Nanobody mutations against lactoylglutathione lyase from Eubacteriales

Target, lactoylglutathione lyase (possibly one domain of it): MRFSWCTLLVKDMDESLRFYQDVLGLEVDSRFSAMPGLEIAFLKTGETQLELVKNAGSQSVAAGDAVSWGFQVDSLDDALAMIREKDIPIYSGPFIDPTVKYFFIQDPNGLKIQLKQIIESPPSPPIKV
Starting nanobody, numbered sequentially along the chain: EVQLVESGGGLVQPGGSLRLSCAASGRTFSISTLGWFRQAPGQEREFVALIFINLDKIDYSDSAKGRFTISRDNAKNTVYLQMNSLKPEDTGVYFCAAYVSGRNHRTYWGQGTQVTVSS
All structures and binding effects reported here were computed with a predictive model, and none was measured.

Step 1. The mutations T33I + F52L were made in the starting sequence. T33, in CDR1, had packed on target M35. F52, in CDR2, had covered target L9, L38, V53 and N55. The modelled interaction got stronger, and the double mutant became the parent sequence. I33 now reached both M35 and L38, while L52 kept only L9. A greasier side chain at 33 probably suited these nonpolar target residues, but the two changes were not separated.

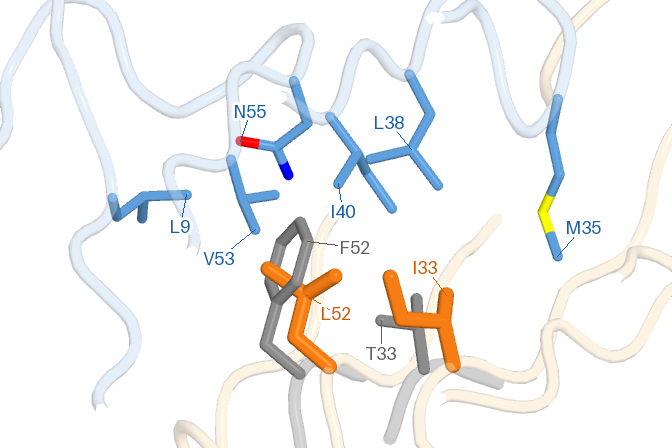
Close-up of T33I and F52L, with the old side chains in gray, the new ones in orange and target residues L9, M35, L38, I40, V53 and N55 in blue. These views use one predicted model apiece and draw its polar contacts as dashes; the text goes by what most predictions agree on, which may be fewer bonds.

Step 2. L34V + L55S followed. L34, in CDR1, had no steady contact with the target, whereas L55, in CDR2, packed on target T7 and L9. The pair ranked higher than the parent sequence in the predictions and was carried forward. Neither new residue held a steady contact, and I33 lost M35. In CDR3, however, S101 gained a hydrogen bond to target E51, and R103 gained one to the backbone of E47 along with packing on Q49. These gains may account for the result, though nothing shows which mutation brought them.

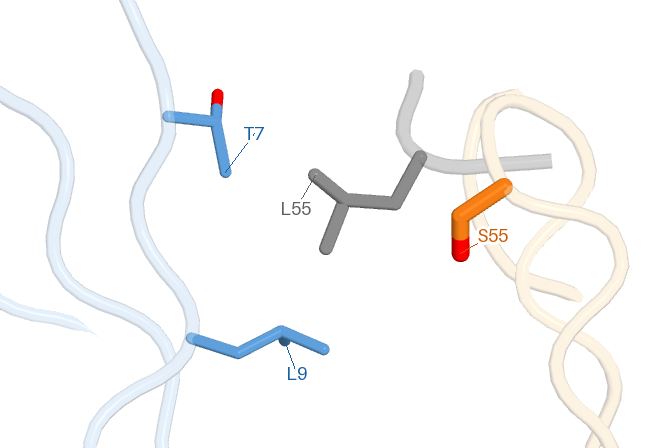
Close-up of L55S, showing the old and new side chains with target residues T7 and L9.

Step 3. Two CDR3 residues were changed together, S101R + H105G. S101 had packed on target W5 and hydrogen-bonded to E51, and H105 had packed on the aromatic residues F32 and F42. Predicted binding ranked far lower, so the parent sequence stayed in place. The model gave no reliable placement for either new residue, so their contacts could not be read. Glycine has no ring to offer F32 and F42, which may have contributed, but the arginine was present too.

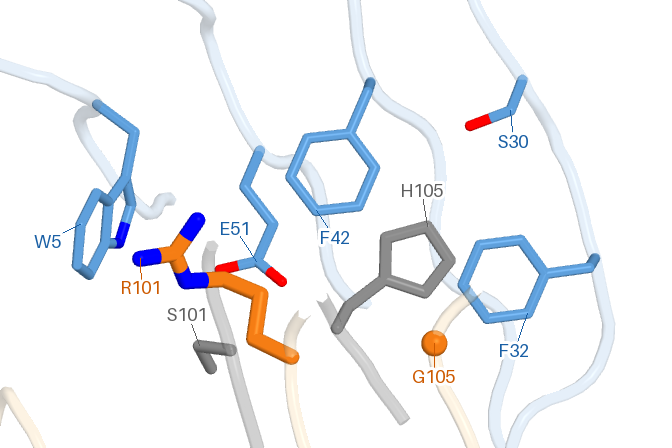
Close-up of S101R and H105G, showing the old and new residues with target residues W5, S30, F32, F42 and E51.

Step 4. Y99E was tested alone. Y99, in CDR3, had packed on target F32, A34 and I40 while hydrogen-bonding to E51. The modelled interaction became far weaker, and the mutation was dropped. E99 could not be placed with confidence. Glutamate lacks the aromatic ring and would bring a negative charge towards the acidic E51, a likely source of the loss.

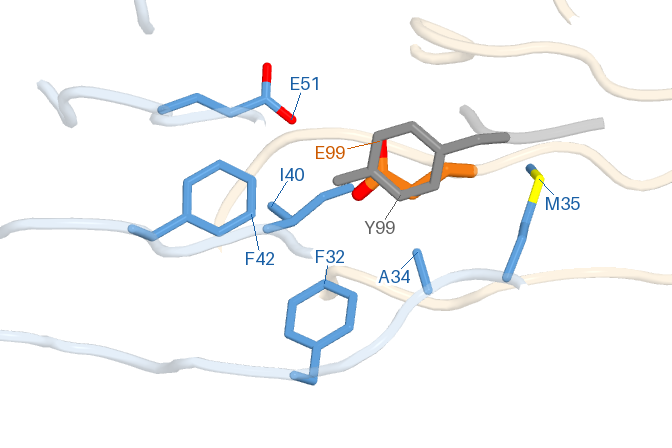
Close-up of Y99E, showing the old and new side chains with target residues F32, A34, M35, I40, F42 and E51.

Step 5. R106G removed a large, charged CDR3 side chain that had no steady contact with the target. The variant ranked higher than the parent sequence by prediction and replaced it. G106 made no steady contact either. Elsewhere, D59 in CDR2 gained a hydrogen bond to the backbone of target A56, and the backbone of G102 gained one to E51. Glycine's flexibility may have helped the loop settle, but the contacts at position 106 itself do not explain the gain.

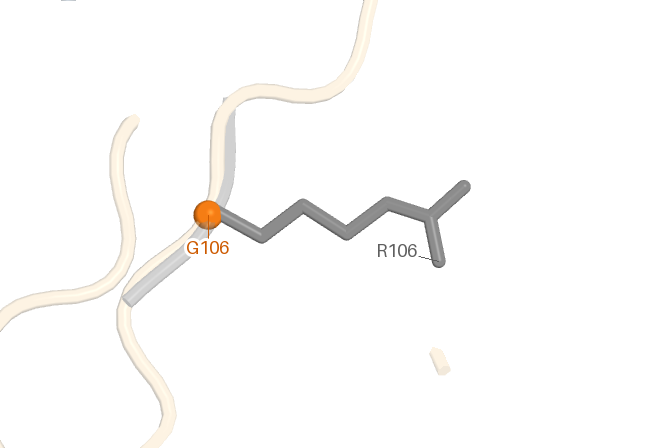
Close-up of R106G, showing the old and new residues with no target residue close enough to be drawn.

Step 6. L52V + R103Q changed CDR2 and CDR3 together. L52 had packed on target L9. R103 had hydrogen-bonded to S4 and to the backbones of S4 and E47, and had packed on Q49. The computed interaction was far weaker, and the parent sequence was kept. V52 made only slight contact with N55, and Q103 touched S4, W5 and Q49 just as lightly. K57 also lost L9, and D59 lost its hydrogen bonds to the backbones of A56 and G57. Glutamine is shorter than arginine and uncharged, so it may have been unable to hold the same network, although the valine could also have contributed.

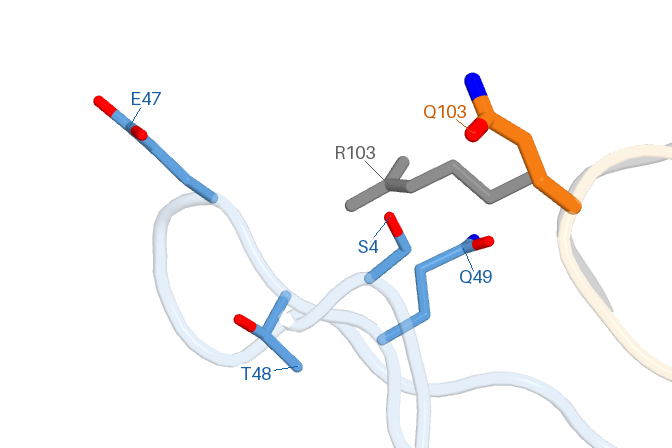
Close-up of R103Q, showing the old and new side chains with target residues S4, E47, T48 and Q49.

Step 7. I33H + L52Q put polar side chains at two nonpolar positions, where I33 had packed on target L38 and L52 on L9. The pair ranked lower than the parent sequence in the predictions and was not kept. H33 still packed on L38, and both new residues hydrogen-bonded to N55. Against that, D59 lost its hydrogen bonds to the backbones of A56 and G57, and S101 lost E51. The added polarity probably fitted poorly beside L9 and L38, even with the bonds to N55.

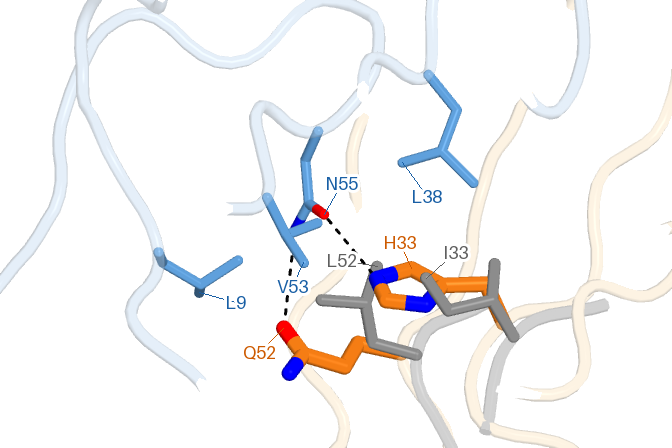
Close-up of I33H and L52Q, showing the old and new side chains with target residues L9, L38, V53 and N55.

Step 8. Y99F took only the hydroxyl group from Y99, which had packed on target F32, A34 and I40 and hydrogen-bonded to E51. Predicted binding fell far below that of the parent sequence, which was retained. F99 kept all three packing contacts but lost the bond to E51. The G102 backbone also lost E51, and R103 lost its hydrogen bond to S4 and its packing on Q49. Since the ring was still there, the missing hydroxyl was the likely cause.

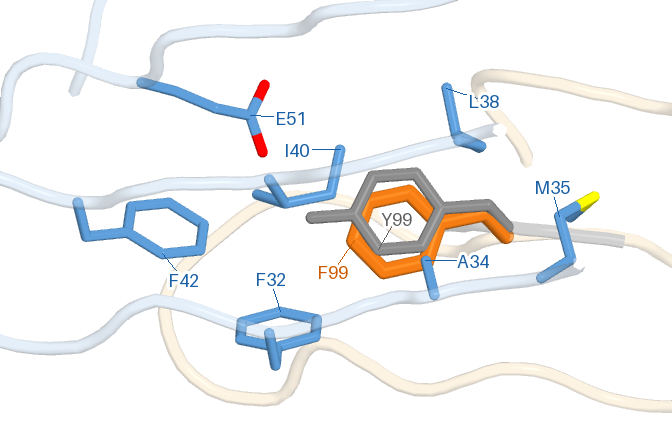
Close-up of Y99F, showing the old and new side chains with target residues F32, A34, M35, L38, I40, F42 and E51.

Step 9. L50T + H105Y came next. L50, in CDR2, had only light contact with target M35 and N55, while H105 packed on F32 and F42. The modelled interaction got far weaker, leaving the parent sequence unchanged. T50 formed a hydrogen bond to N55, and Y105 still packed on both phenylalanines. D59, however, gave up its contacts with A56 and the backbone of G57 and packed on S58 instead. That shift may reflect the problem, but the contacts do not show which mutation caused it.

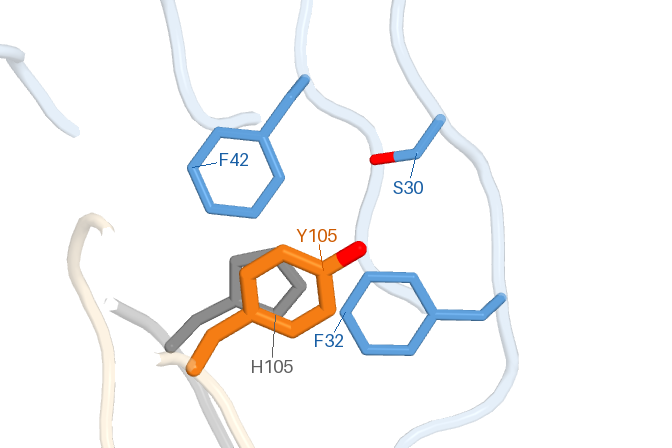
Close-up of H105Y, showing the old and new side chains with target residues S30, F32 and F42.

Step 10. L52I + T107I replaced L52, which had packed on target L9, and T107, a CDR3 residue that had packed on A34 and hydrogen-bonded to its backbone. The double mutant ranked far lower by prediction and was set aside. I52 still packed on L9, and I107 packed on both A34 and M35. Isoleucine's side chain cannot hydrogen-bond, so the lost bond to A34 may have mattered, though L52I was not ruled out.

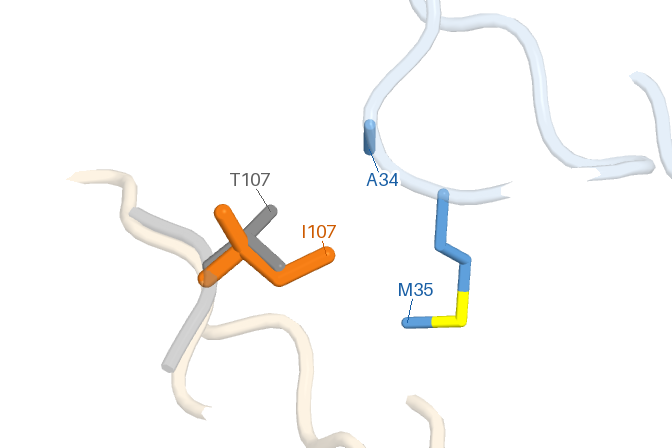
Close-up of T107I, showing the old and new side chains with target residues A34 and M35.

Step 11. S55F placed an aromatic ring in CDR2 where S55 had made no steady contact with the target. The modelled interaction strengthened, and this variant became the parent sequence. F55 packed on target T7 and L9, and neighbouring L52 came to pack on N55. A large nonpolar ring probably used the surface around L9 that serine had left open.

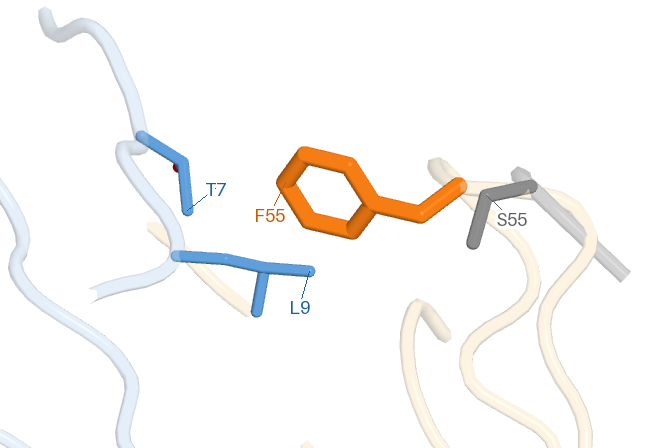
Close-up of S55F, showing the old and new side chains with target residues T7 and L9.

Step 12. Y99R tested a positive charge at the position where Y99 packed on target F32, A34 and I40 and hydrogen-bonded to E51. In the predictions it ranked far lower, and the parent sequence stood. R99 kept the packing contacts but formed no bond to E51. S101 and the G102 backbone lost E51 as well, and R103 lost the backbone of S4. Opposite charge alone apparently did not replace tyrosine's combination of ring and hydroxyl.

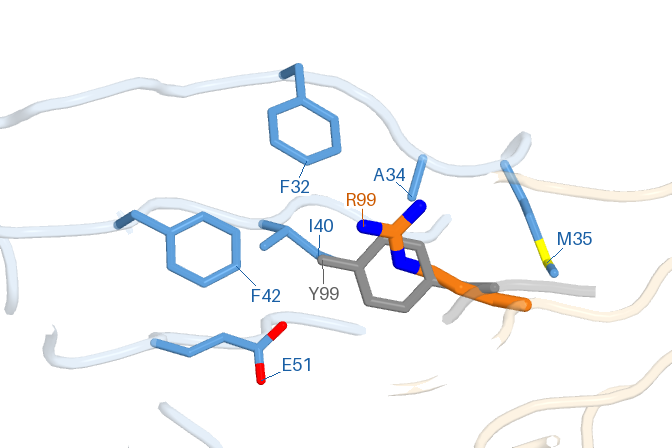
Close-up of Y99R, showing the old and new side chains with target residues F32, A34, M35, I40, F42 and E51.

Step 13. Y99M + S101R altered both side chains that hydrogen-bonded to target E51, one of which, Y99, also packed on F32, A34 and I40. Computed binding was far weaker, so neither mutation was retained. R101 formed a salt bridge with E51, but M99 packed only on I40, and the whole binder shifted on the target. D59, the G102 backbone and R103 each lost a hydrogen bond. Methionine has neither ring nor hydroxyl, and the new salt bridge evidently did not make up for the combined losses in the model.

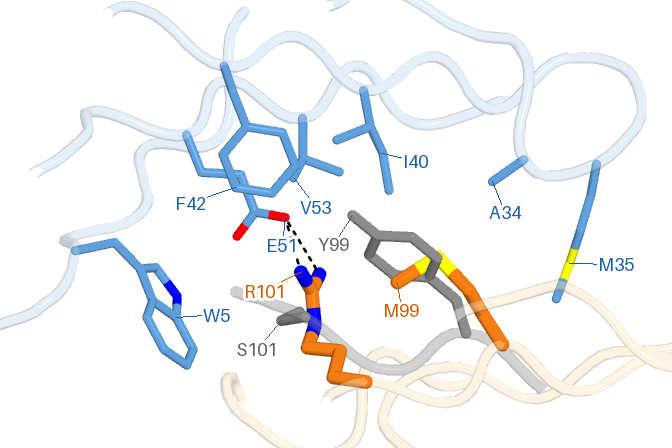
Close-up of Y99M and S101R, showing the old and new side chains with target residues W5, A34, M35, I40, F42, E51 and V53.

Step 14. F55E exchanged the CDR2 ring that packed on target T7 and L9 for a negatively charged side chain. The variant ranked lower than the parent sequence by prediction and was not carried forward. E55 kept contact with L9 but not T7. A charged group was probably a poor partner for the nonpolar L9.

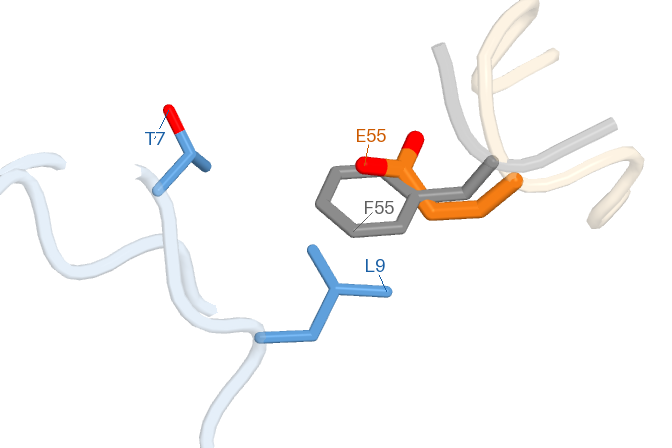
Close-up of F55E, showing the old and new side chains with target residues T7 and L9.

Step 15. L52G + D59Y changed two CDR2 residues. L52 had packed on target N55, and D59 had hydrogen-bonded to N55 and to the backbone of G57. The modelled interaction was far weaker, and the parent sequence remained. G52 made no steady contact, while Y59 packed on G57 without either hydrogen bond. K57 also lost L9, and R103 lost the backbone of S4. Lost side-chain contact at 52 and lost hydrogen bonds at 59 may both have counted, but they could not be told apart.

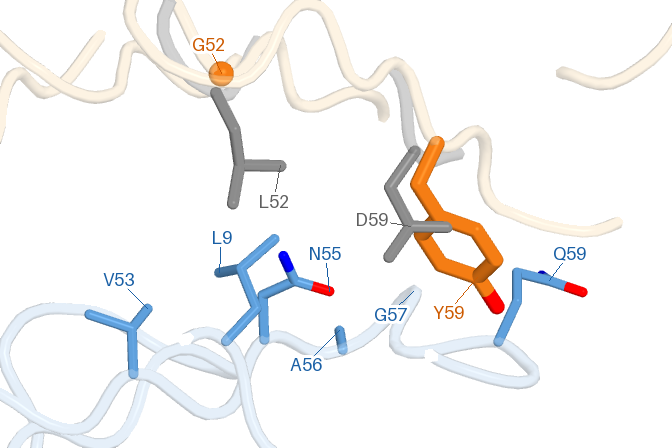
Close-up of L52G and D59Y, showing the old and new residues with target residues L9, V53, N55, A56, G57 and Q59.

Step 16. G102I added a bulky side chain to a CDR3 glycine whose backbone had hydrogen-bonded to target E51. Predicted binding ranked lower, and the mutation was rejected. I102 made no steady contact. S101 lost E51 too, and R103 lost its hydrogen bonds to S4 and to the S4 backbone. The extra bulk probably disturbed this part of the loop.

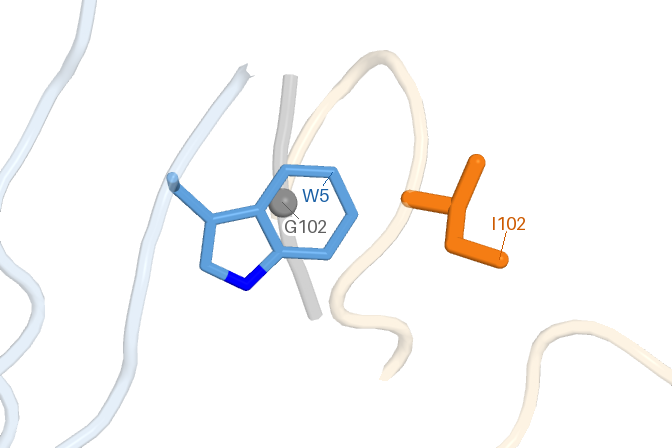
Close-up of G102I, with the old binder laid onto the new pose and target residue W5 drawn.

Step 17. D59S swapped a charged CDR2 side chain for a small neutral one. D59 had hydrogen-bonded to target N55 and to the backbone of G57. The modelled interaction was essentially unchanged, and the parent sequence was kept. S59 still bonded to N55 and now to the backbone of A56 in place of G57. Both side chains can hydrogen-bond, which may be why the exchange was tolerated.

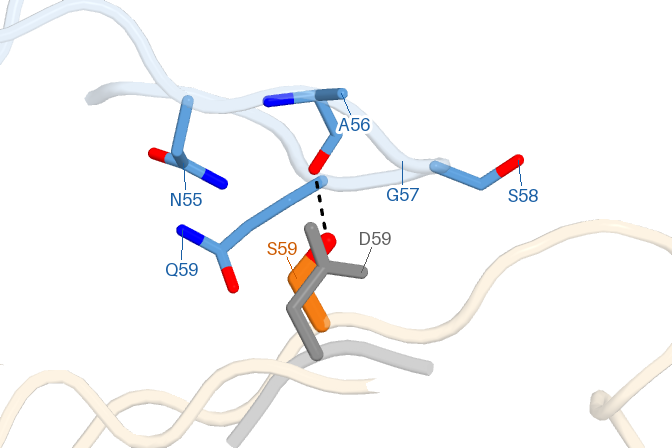
Close-up of D59S, showing the old and new side chains with target residues N55, A56, G57, S58 and Q59.

Step 18. I33F + H105R joined a CDR1 change to one in CDR3. I33 had packed on target L38, and H105 on F32 and F42. The pair ranked far lower in the predictions and was discarded. F33 reached L38, I40 and V53, but R105 kept only F42, and the hydrogen bonds to E51 from Y99, S101 and the G102 backbone all disappeared. The loss of the E51 cluster fits the weaker prediction, though its trigger remained unclear.

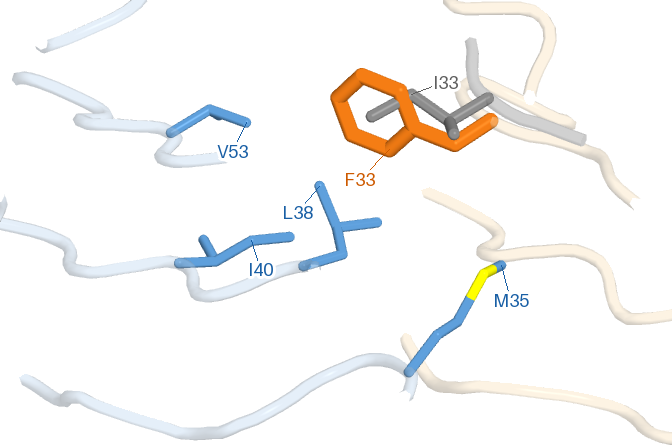
Close-up of I33F, showing the old and new side chains with target residues M35, L38, I40 and V53.

The best design was therefore the one from step 11, which carried T33I, L34V, F52L, L55F and R106G relative to the start. Its modelled interaction ranked far higher than that of the starting nanobody.

Final nanobody: EVQLVESGGGLVQPGGSLRLSCAASGRTFSISIVGWFRQAPGQEREFVALILINFDKIDYSDSAKGRFTISRDNAKNTVYLQMNSLKPEDTGVYFCAAYVSGRNHGTYWGQGTQVTVSS

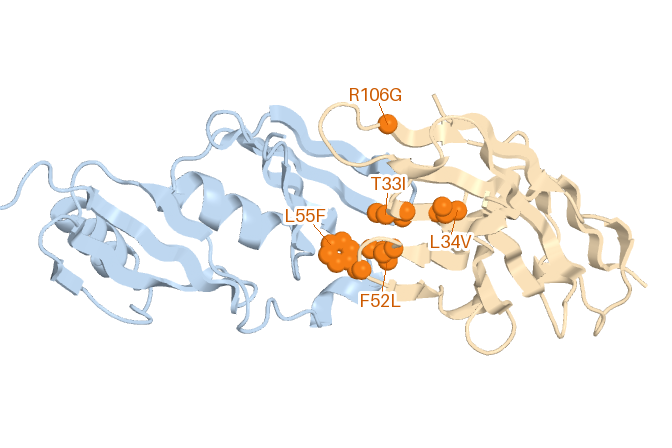
The whole final complex, with the target in pale blue, the binder in pale orange and the side chains that differ from the start as orange spheres.

What this target wants from a binder

The predictions most clearly favor tyrosine at binder position 99. Its ring lies against target F32, A34 and I40 while it hydrogen-bonds to E51. Phenylalanine, arginine and glutamate each failed there on their own, so neither the ring nor a charge was enough.

Around it, the predictions favor keeping the rest of the E51 cluster: a small S101 and a glycine at 102, where isoleucine alone was harmful. Glycine at 106 was also favored over arginine. R103, H105 and T107 are best left alone, although their replacements were tested only in pairs.

In CDR2, position 55 calls for a large nonpolar side chain against T7 and L9. Phenylalanine was predicted to be better than serine or glutamate, but was never compared directly with the original leucine. Position 59 needs a side chain that can hydrogen-bond near N55, and aspartate and serine served about equally. Isoleucine at 33 and leucine at 52 belong to the best design, but every test of them came with a second mutation, so the preference is tentative.

The predictions advise against charge beside L9, against bulk at 102, and against trading the E51 hydrogen bonds for extra packing elsewhere.